The target is a GNAT family acetyltransferase from Pseudomonas.

Target sequence: MEAPEVLVLQASYTNPVHADAIGFVLNEYSMDAMGAGRPISADTRQQLAIELAKRSHAFSVLAFVSGEPVGLVNCFEGFSTFACRPLVNIHDVAVISQYRGLGISQKMLAKVEEIARQRGCCKLTLEVLEGNDVAQGAYKKMGFDNYQLNPEMGRAMFWQKSL

Starting minibinder: MSKEEELKKRFKELIEELREVLGEPGDEEIELIIEDPDGEEHVFSRSKDFLESKPKASFRIYKIVTEIESIAEELGIPYPRITLKPRKRR

Computed backbone of the complex, before any changes:
Amino acid sequence: MEAPEVLVLQASYTNPVHADAIGFVLNEYSMDAMGAGRPISADTRQQLAIELAKRSHAFSVLAFVSGEPVGLVNCFEGFSTFACRPLVNIHDVAVISQYRGLGISQKMLAKVEEIARQRGCCKLTLEVLEGNDVAQGAYKKMGFDNYQLNPEMGRAMFWQKSL
Amino acid sequence: MSKEEELKKRFKELIEELREVLGEPGDEEIELIIEDPDGEEHVFSRSKDFLESKPKASFRIYKIVTEIESIAEELGIPYPRITLKPRKRR
Repeated sequence: MEAPEVLVLQASYTNPVHADAIGFVLNEYSMDAMGAGRPISADTRQQLAIELAKRSHAFSVLAFVSGEPVGLVNCFEGFSTFACRPLVNIHDVAVISQYRGLGISQKMLAKVEEIARQRGCCKLTLEVLEGNDVAQGAYKKMGFDNYQLNPEMGRAMFWQKSL
Repeated sequence: MSKEEELKKRFKELIEELREVLGEPGDEEIELIIEDPDGEEHVFSRSKDFLESKPKASFRIYKIVTEIESIAEELGIPYPRITLKPRKRR
């Protein structure tokens, strides 16, 4: 019996199969213990790919196993003012729990890196929870490290304000 | 037949298809509640690890629910509701 092949591709937001896959994987991830612990609203699931399609700086990578969607990475091109070059912020990295530990996220992030290089980007950025040692370890193996502009001033913090 | 009657018929066909895949609701963590065009409530459930046992069924269910949502919007009835419950011990 052959091992199932993992197909990794850049999503087309106007392809109905890819649009459904994006909503499906994100919803399954959101319901998982590593996510929000709740489903995503129907409005969000149905509108997400449509909204992403309107944004030239947005792109997504999907992973399929035997034709079933199992992984998703949502990305947004940003800009590094100090380098005067674009960057890619990796917003979501989701692998359905059954398929974790099989190198799927690594394959998806390799595809993200390929796309970022094609866009002339100087770096990839992501946020990872301080308490998530597993994800931090995996990202370090892929070449990510924390950011400190001035080590004496500490690490950068991520803050928000609701509008 | 009218467009509205065709949509209601399709909606009920999708409910039957969903019942075939999921069966009757149990104590599983993920509950799906759907009001049909006649105002009747249909309840379904599955476990969080349903994907391990039936990976093809999980995406199929998602697509069925997505079509139900589209019809619900056209008919002006509520979307299906998805809620999470703690898994009960055996």

All structures and effects on binding here come from a computer model, not from experiment.

## Design 1: the first strand

In the starting binder, our first parent, Ile30 rests against target Met31. The change is p.Ile30Thr.

Predicted affinity decreases, and the model cannot place the binder reliably. Threonine, smaller and more polar, is probably a poorer partner for methionine.

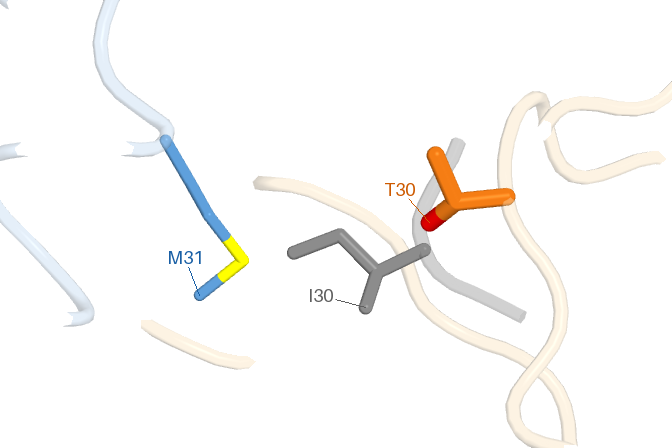
The change p.Ile30Thr on the parent's pose near target Met31, with the old side chain gray, the new one orange and the target blue. The close-ups each come from a single predicted structure, whose polar contacts are dashed; the description keeps to bonds found in a majority of the models.

## Design 2: two helices

Here p.Leu51Lys in helix 2 joins p.Tyr62Val and p.Glu69Phe in helix 3. Leu51 touches target Glu28 and Ile96, while Tyr62 covers target Asp20, Gly23, Phe24 and Arg45 and hydrogen-bonds to the Phe24 backbone. Glu69 touches target Ala42, forms a salt bridge with Arg45 and hydrogen-bonds to Gln46.

The modelled interface deteriorates sharply, leaving no dependable pose. Lost packing and lost polar bonds may both contribute.

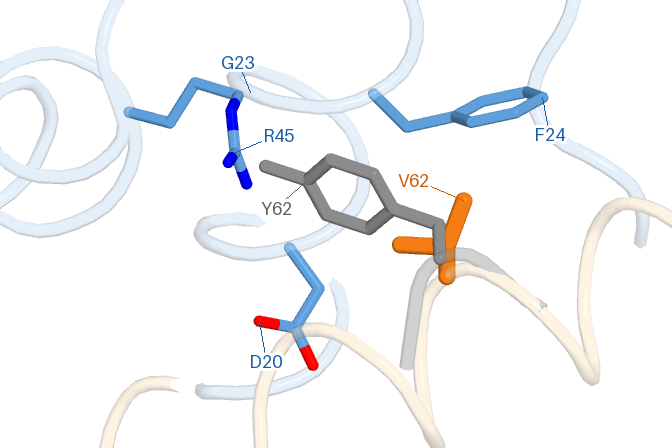
The change p.Tyr62Val on the parent's pose, with target Asp20, Gly23, Phe24 and Arg45.

## Design 3: a ring and an acid

The changes p.Tyr62Trp and p.Glu69Gln enlarge the ring lying against target Phe24 and neutralize the acid paired with target Arg45.

Predicted affinity falls steeply, and the binder's placement becomes uncertain. Tryptophan may not fit, and glutamine cannot form a salt bridge, but we cannot separate the two effects.

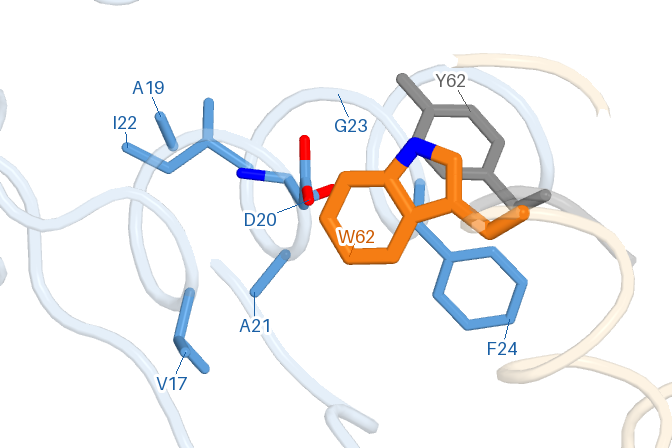
The change p.Tyr62Trp on the parent's pose, near target Asp20, Gly23 and Phe24.

## Design 4: two polar contacts

Binder Arg46, in strand 2, forms a salt bridge with target Glu28. Binder Tyr79, in a loop, touches target Ala42 and hydrogen-bonds to Asp43. The changes are p.Arg46Lys and p.Tyr79Phe.

Predicted affinity is essentially unchanged, so the parent stays. Lys46 has no steady partner, and Phe79 keeps only target Ala42. Elsewhere, helix 2 loses some packing while binder Pro55 meets target Tyr99. Both polar bonds seem dispensable, although other shifts may offset their loss.

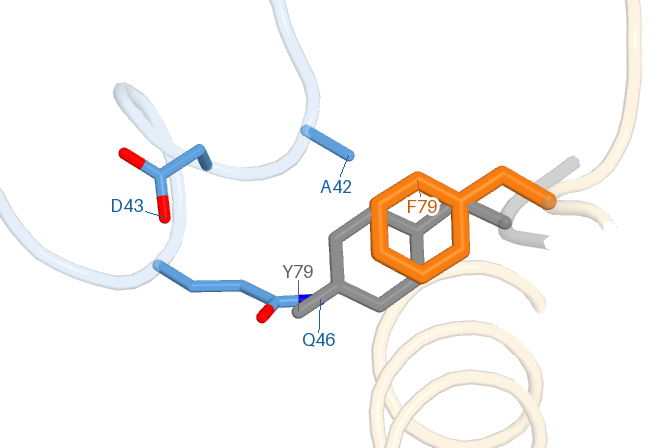
The change p.Tyr79Phe beside target Ala42, Asp43 and Gln46.

## Design 5: leucine to tyrosine

The single change p.Leu51Tyr replaces the helix 2 leucine that lies against target Glu28 and Ile96.

The result is a large decrease in predicted affinity, with no trustworthy pose. The longer, rigid ring may not fit the space that leucine occupies.

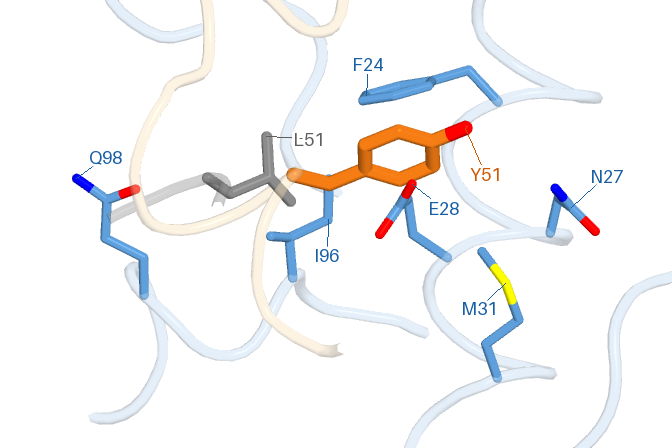
The change p.Leu51Tyr on the parent's pose, near target Phe24, Glu28 and Ile96.

## Design 6: the rim

This design combines p.Pro55Val and p.Lys63Ile. Pro55, in the loop before helix 3, grazes target Glu68 and Tyr99, and Lys63, within that helix, just reaches target Asp20.

The modelled interface deteriorates, and the pose is uncertain. Such faint contacts explain little, though proline's rigidity or lysine's charge near an aspartate could matter.

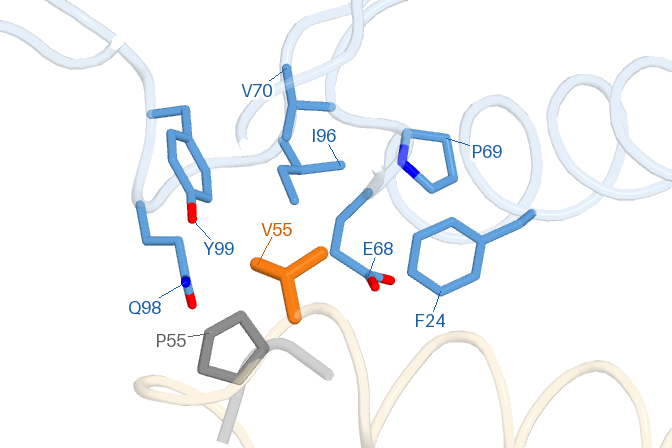
The change p.Pro55Val near target Glu68, Pro69 and Tyr99.

## Design 7: a loop lysine

In the same binder loop, Lys56 leans on target Glu68. The change p.Lys56Gly removes its side chain.

Predicted affinity increases, and this design becomes the parent. Gly56 only brushes target Glu68. Binder Glu69 loses contact with target Ala42, and binder Glu73 no longer sits near the like-charged target Asp43. Glycine's backbone freedom may let helix 3 settle more comfortably.

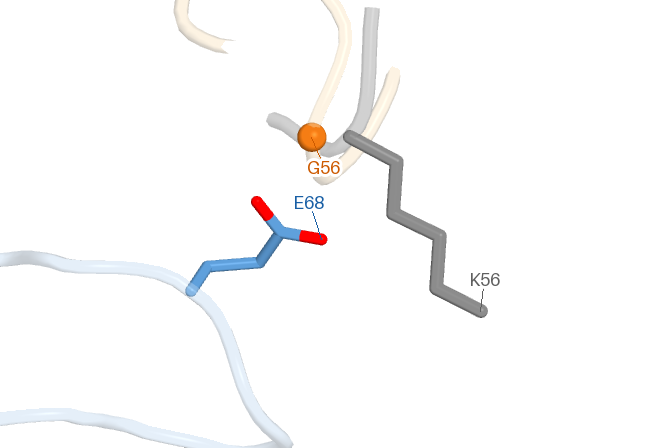
The change p.Lys56Gly beside target Glu68.

## Design 8: three helices

The changes are p.Lys9Glu, p.Glu52Ser and p.Phe59Lys, one per helix. Lys9 has no steady target contact, Glu52 touches target Gln98, and Phe59 sits among target Asp20, Ala21, Phe24 and Pro69.

Predicted affinity drops heavily, and no reliable pose emerges. Putting a charge into the largely nonpolar site of binder Phe59 is a plausible cause, though it is not tested alone.

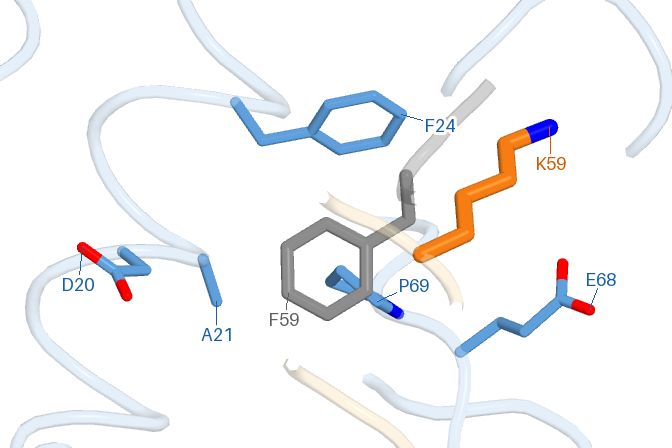
The change p.Phe59Lys among target Asp20, Ala21, Phe24, Glu68 and Pro69.

## Design 9: glutamate to serine

The change p.Glu69Ser shortens the helix 3 side chain that pairs with target Arg45 and hydrogen-bonds to target Gln46.

The modelled interface deteriorates greatly, and the binder has no settled placement. With nothing else changed to compensate, the short serine probably leaves this polar patch unattached.

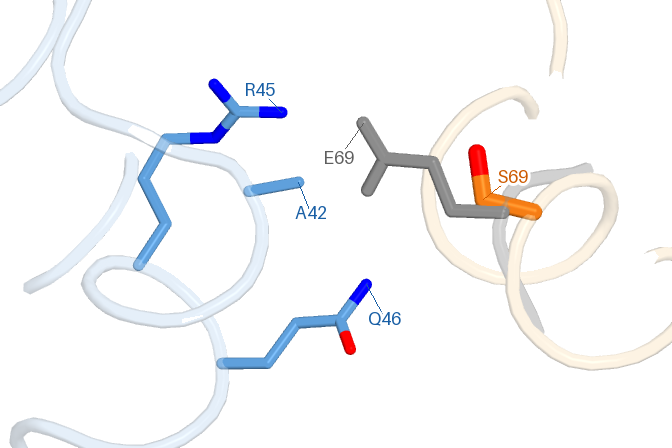
The change p.Glu69Ser facing target Ala42, Arg45 and Gln46.

## Design 10: early in helix 3

Here p.Ala57Leu accompanies p.Phe59Trp. Ala57 has no steady partner, whereas Phe59 contacts target Asp20, Ala21, Phe24 and Pro69.

The modelled interface improves, and both changes carry forward. Trp59 keeps those partners and adds target Glu68, while Leu57 makes no steady contact. Binder Lys48 gains a salt bridge with target Asp32, and binder Tyr79 a hydrogen bond to target Gln46. The broader ring probably fills the site better, but Leu57 may contribute indirectly.

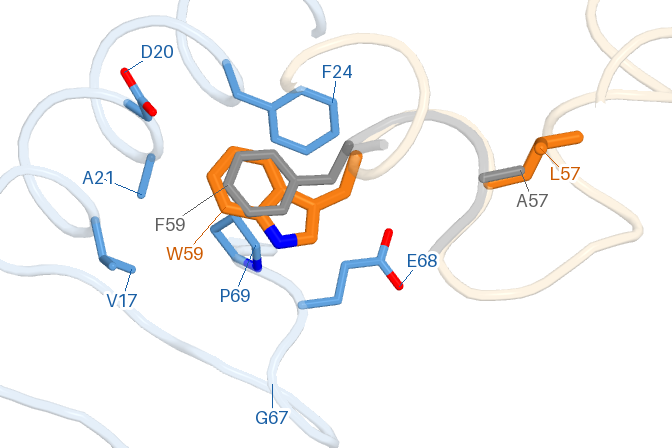
The changes p.Phe59Trp and p.Ala57Leu, with target Ala21, Phe24, Glu68 and Pro69.

## Design 11: around the loop

The changes are p.Glu52Ser, p.Gly56Pro and p.Val65Ile. In this parent, Glu52 hydrogen-bonds to target Ser97 and touches Gln98, the Gly56 backbone hydrogen-bonds to target Glu68, and Val65 has no steady partner.

Predicted affinity decreases sharply, with no dependable pose. Proline restricts the backbone and lacks an amide hydrogen, so it may disrupt the loop. Shortening binder Glu52 could also cost contacts.

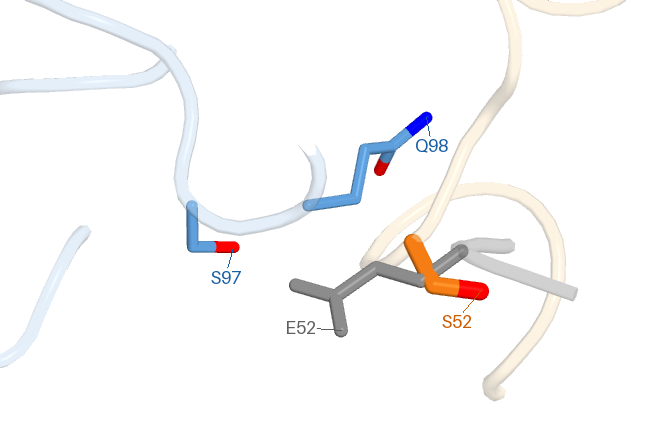
The change p.Glu52Ser on the parent's pose, beside target Ser97 and Gln98.

## Design 12: along helix 3

This design combines p.Ile61Val, p.Glu69Ser and p.Ser70Asp. Of the old residues, only Glu69 steadily engages the target, at Arg45 and Gln46.

Predicted affinity rises, and all three changes enter the parent. Ser69 hardly reaches the target, but Asp70 hydrogen-bonds to target Gln46. Target Arg45 now bonds to the backbone of binder Pro80 and touches binder Ile82, and binder Thr66 meets target Asp20. Binder Tyr79 loses its bond to Gln46, and binder Leu84 loses some packing.

Compare design 9, where p.Glu69Ser alone is very costly. Here other residues appear to take over the glutamate's partners, so a change's effect depends on its setting.

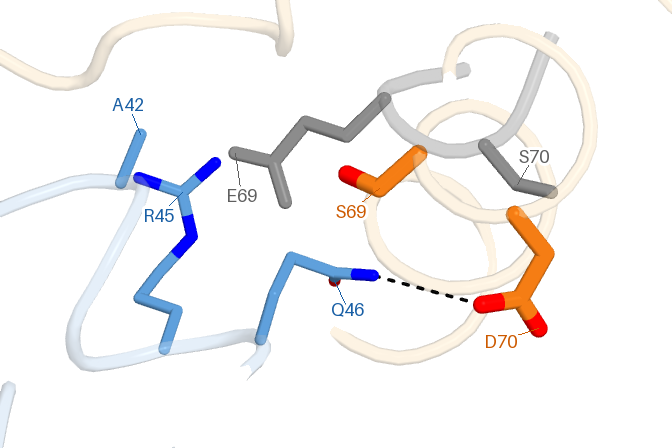
The changes p.Glu69Ser and p.Ser70Asp facing target Ala42, Arg45 and Gln46.

## Design 13: an acid and two rings

The changes are p.Glu52Leu, p.Trp59Lys and p.Tyr62Met. Glu52 contacts target Ser97 and Gln98, and both rings lie against target Asp20, Phe24 and their neighbours.

The modelled interface deteriorates severely, and the pose is unresolved. Losing both flat aromatic surfaces is a likely reason, though leucine also cannot keep the glutamate's hydrogen bond.

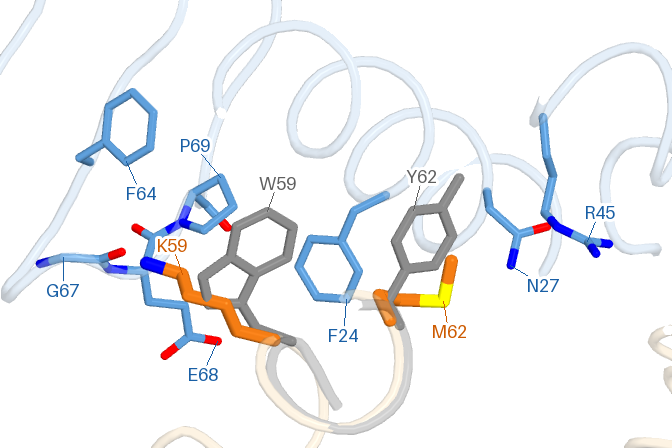
The changes p.Tyr62Met and p.Trp59Lys on the parent's pose, near target Phe24, Arg45 and Pro69.

## Design 14: the third strand

Binder Leu84, in strand 3, rests on target Met31. The change is p.Leu84Phe.

A large fall in predicted affinity follows. Phe84 keeps target Met31 and adds Pro39, but binder Ile82 loses that same proline. Binder Thr66 also loses target Asp20, and binder Pro80 its bond to target Arg45. The bulkier ring seems to displace the binder, gaining a local contact at the expense of others.

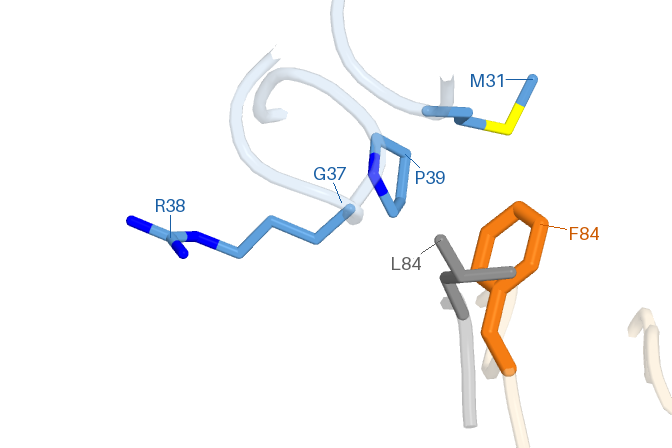
The change p.Leu84Phe among target Met31, Gly37, Arg38 and Pro39.

## Design 15: adjacent positions

The changes p.Ser58Met and p.Trp59Val alter helix 3 neighbours that both touch target Phe24. The tryptophan also spans target Asp20, Ala21, Glu68 and Pro69.

Predicted affinity decreases greatly, and the model finds no convincing placement. Valine probably leaves the ring's site underfilled, while methionine may crowd the space beside it.

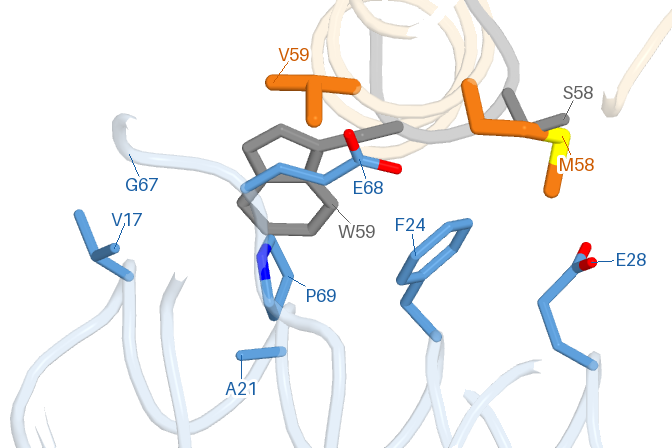
The changes p.Trp59Val and p.Ser58Met on the parent's pose, near target Ala21, Phe24 and Pro69.

## Design 16: longer side chains

Here the changes are p.Glu52Tyr, p.Ser58Leu and p.Val65Glu. Glu52 contacts target Ser97 and Gln98, Ser58 touches target Phe24, and Val65 grazes target Arg45.

The modelled interface deteriorates sharply. Tyr52 keeps the same partners, Leu58 adds target Glu28, and Glu65 still only skims Arg45. Binder Tyr79 gains target Asp43, but binder Lys48, Thr66 and Pro80 lose their links to target Asp32, Asp20 and Arg45, respectively. Bulk at position 58 may wedge the surfaces apart, which would fit design 15, although neither design isolates it.

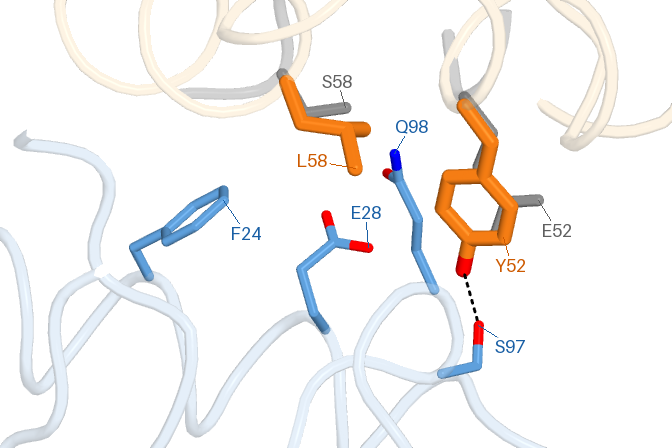
The changes p.Glu52Tyr and p.Ser58Leu, with target Phe24, Glu28, Ser97 and Gln98.

## What the predictions favor

Design 12 is the best overall, with predicted affinity far above that of the starting binder and a confidently modelled interface. It carries p.Lys56Gly, p.Ala57Leu, p.Phe59Trp, p.Ile61Val, p.Glu69Ser and p.Ser70Asp.

Final sequence: MSKEEELKKRFKELIEELREVLGEPGDEEIELIIEDPDGEEHVFSRSKDFLESKPGLSWRVYKIVTEISDIAEELGIPYPRITLKPRKRR

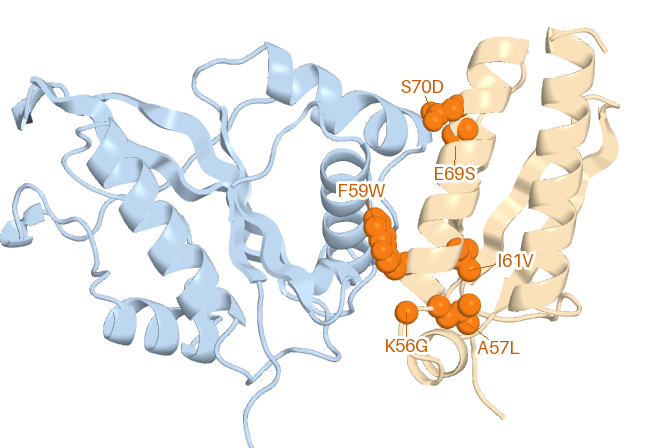
The final complex, with the target pale blue, the binder pale orange and side chains that differ from the start as orange spheres.

The predictions favor an aromatic centre, with binder Trp59 and Tyr62 against the target helix bearing Asp20 and Phe24, a small Ser58 alongside, and glycine at position 56. Near target Met31 and Pro39 they favor aliphatic side chains, as at binder Ile30, Ile82 and Leu84.

Target Arg45 and Gln46 appear to need polar partners, supplied either by binder Glu69 or by Asp70 together with the Pro80 backbone. At the edges, binder Lys48 pairs with target Asp32, Glu52 bonds to target Ser97, Thr66 touches target Asp20, and Tyr79 covers target Ala42 and Gln46.

On the evidence of single changes, the predictions argue against threonine at binder position 30, tyrosine at 51, phenylalanine at 84, and removing Glu69 without a substitute. Less directly, they disfavor lysine or valine at 59, replacing Tyr62, proline at 56 and extra bulk at 58.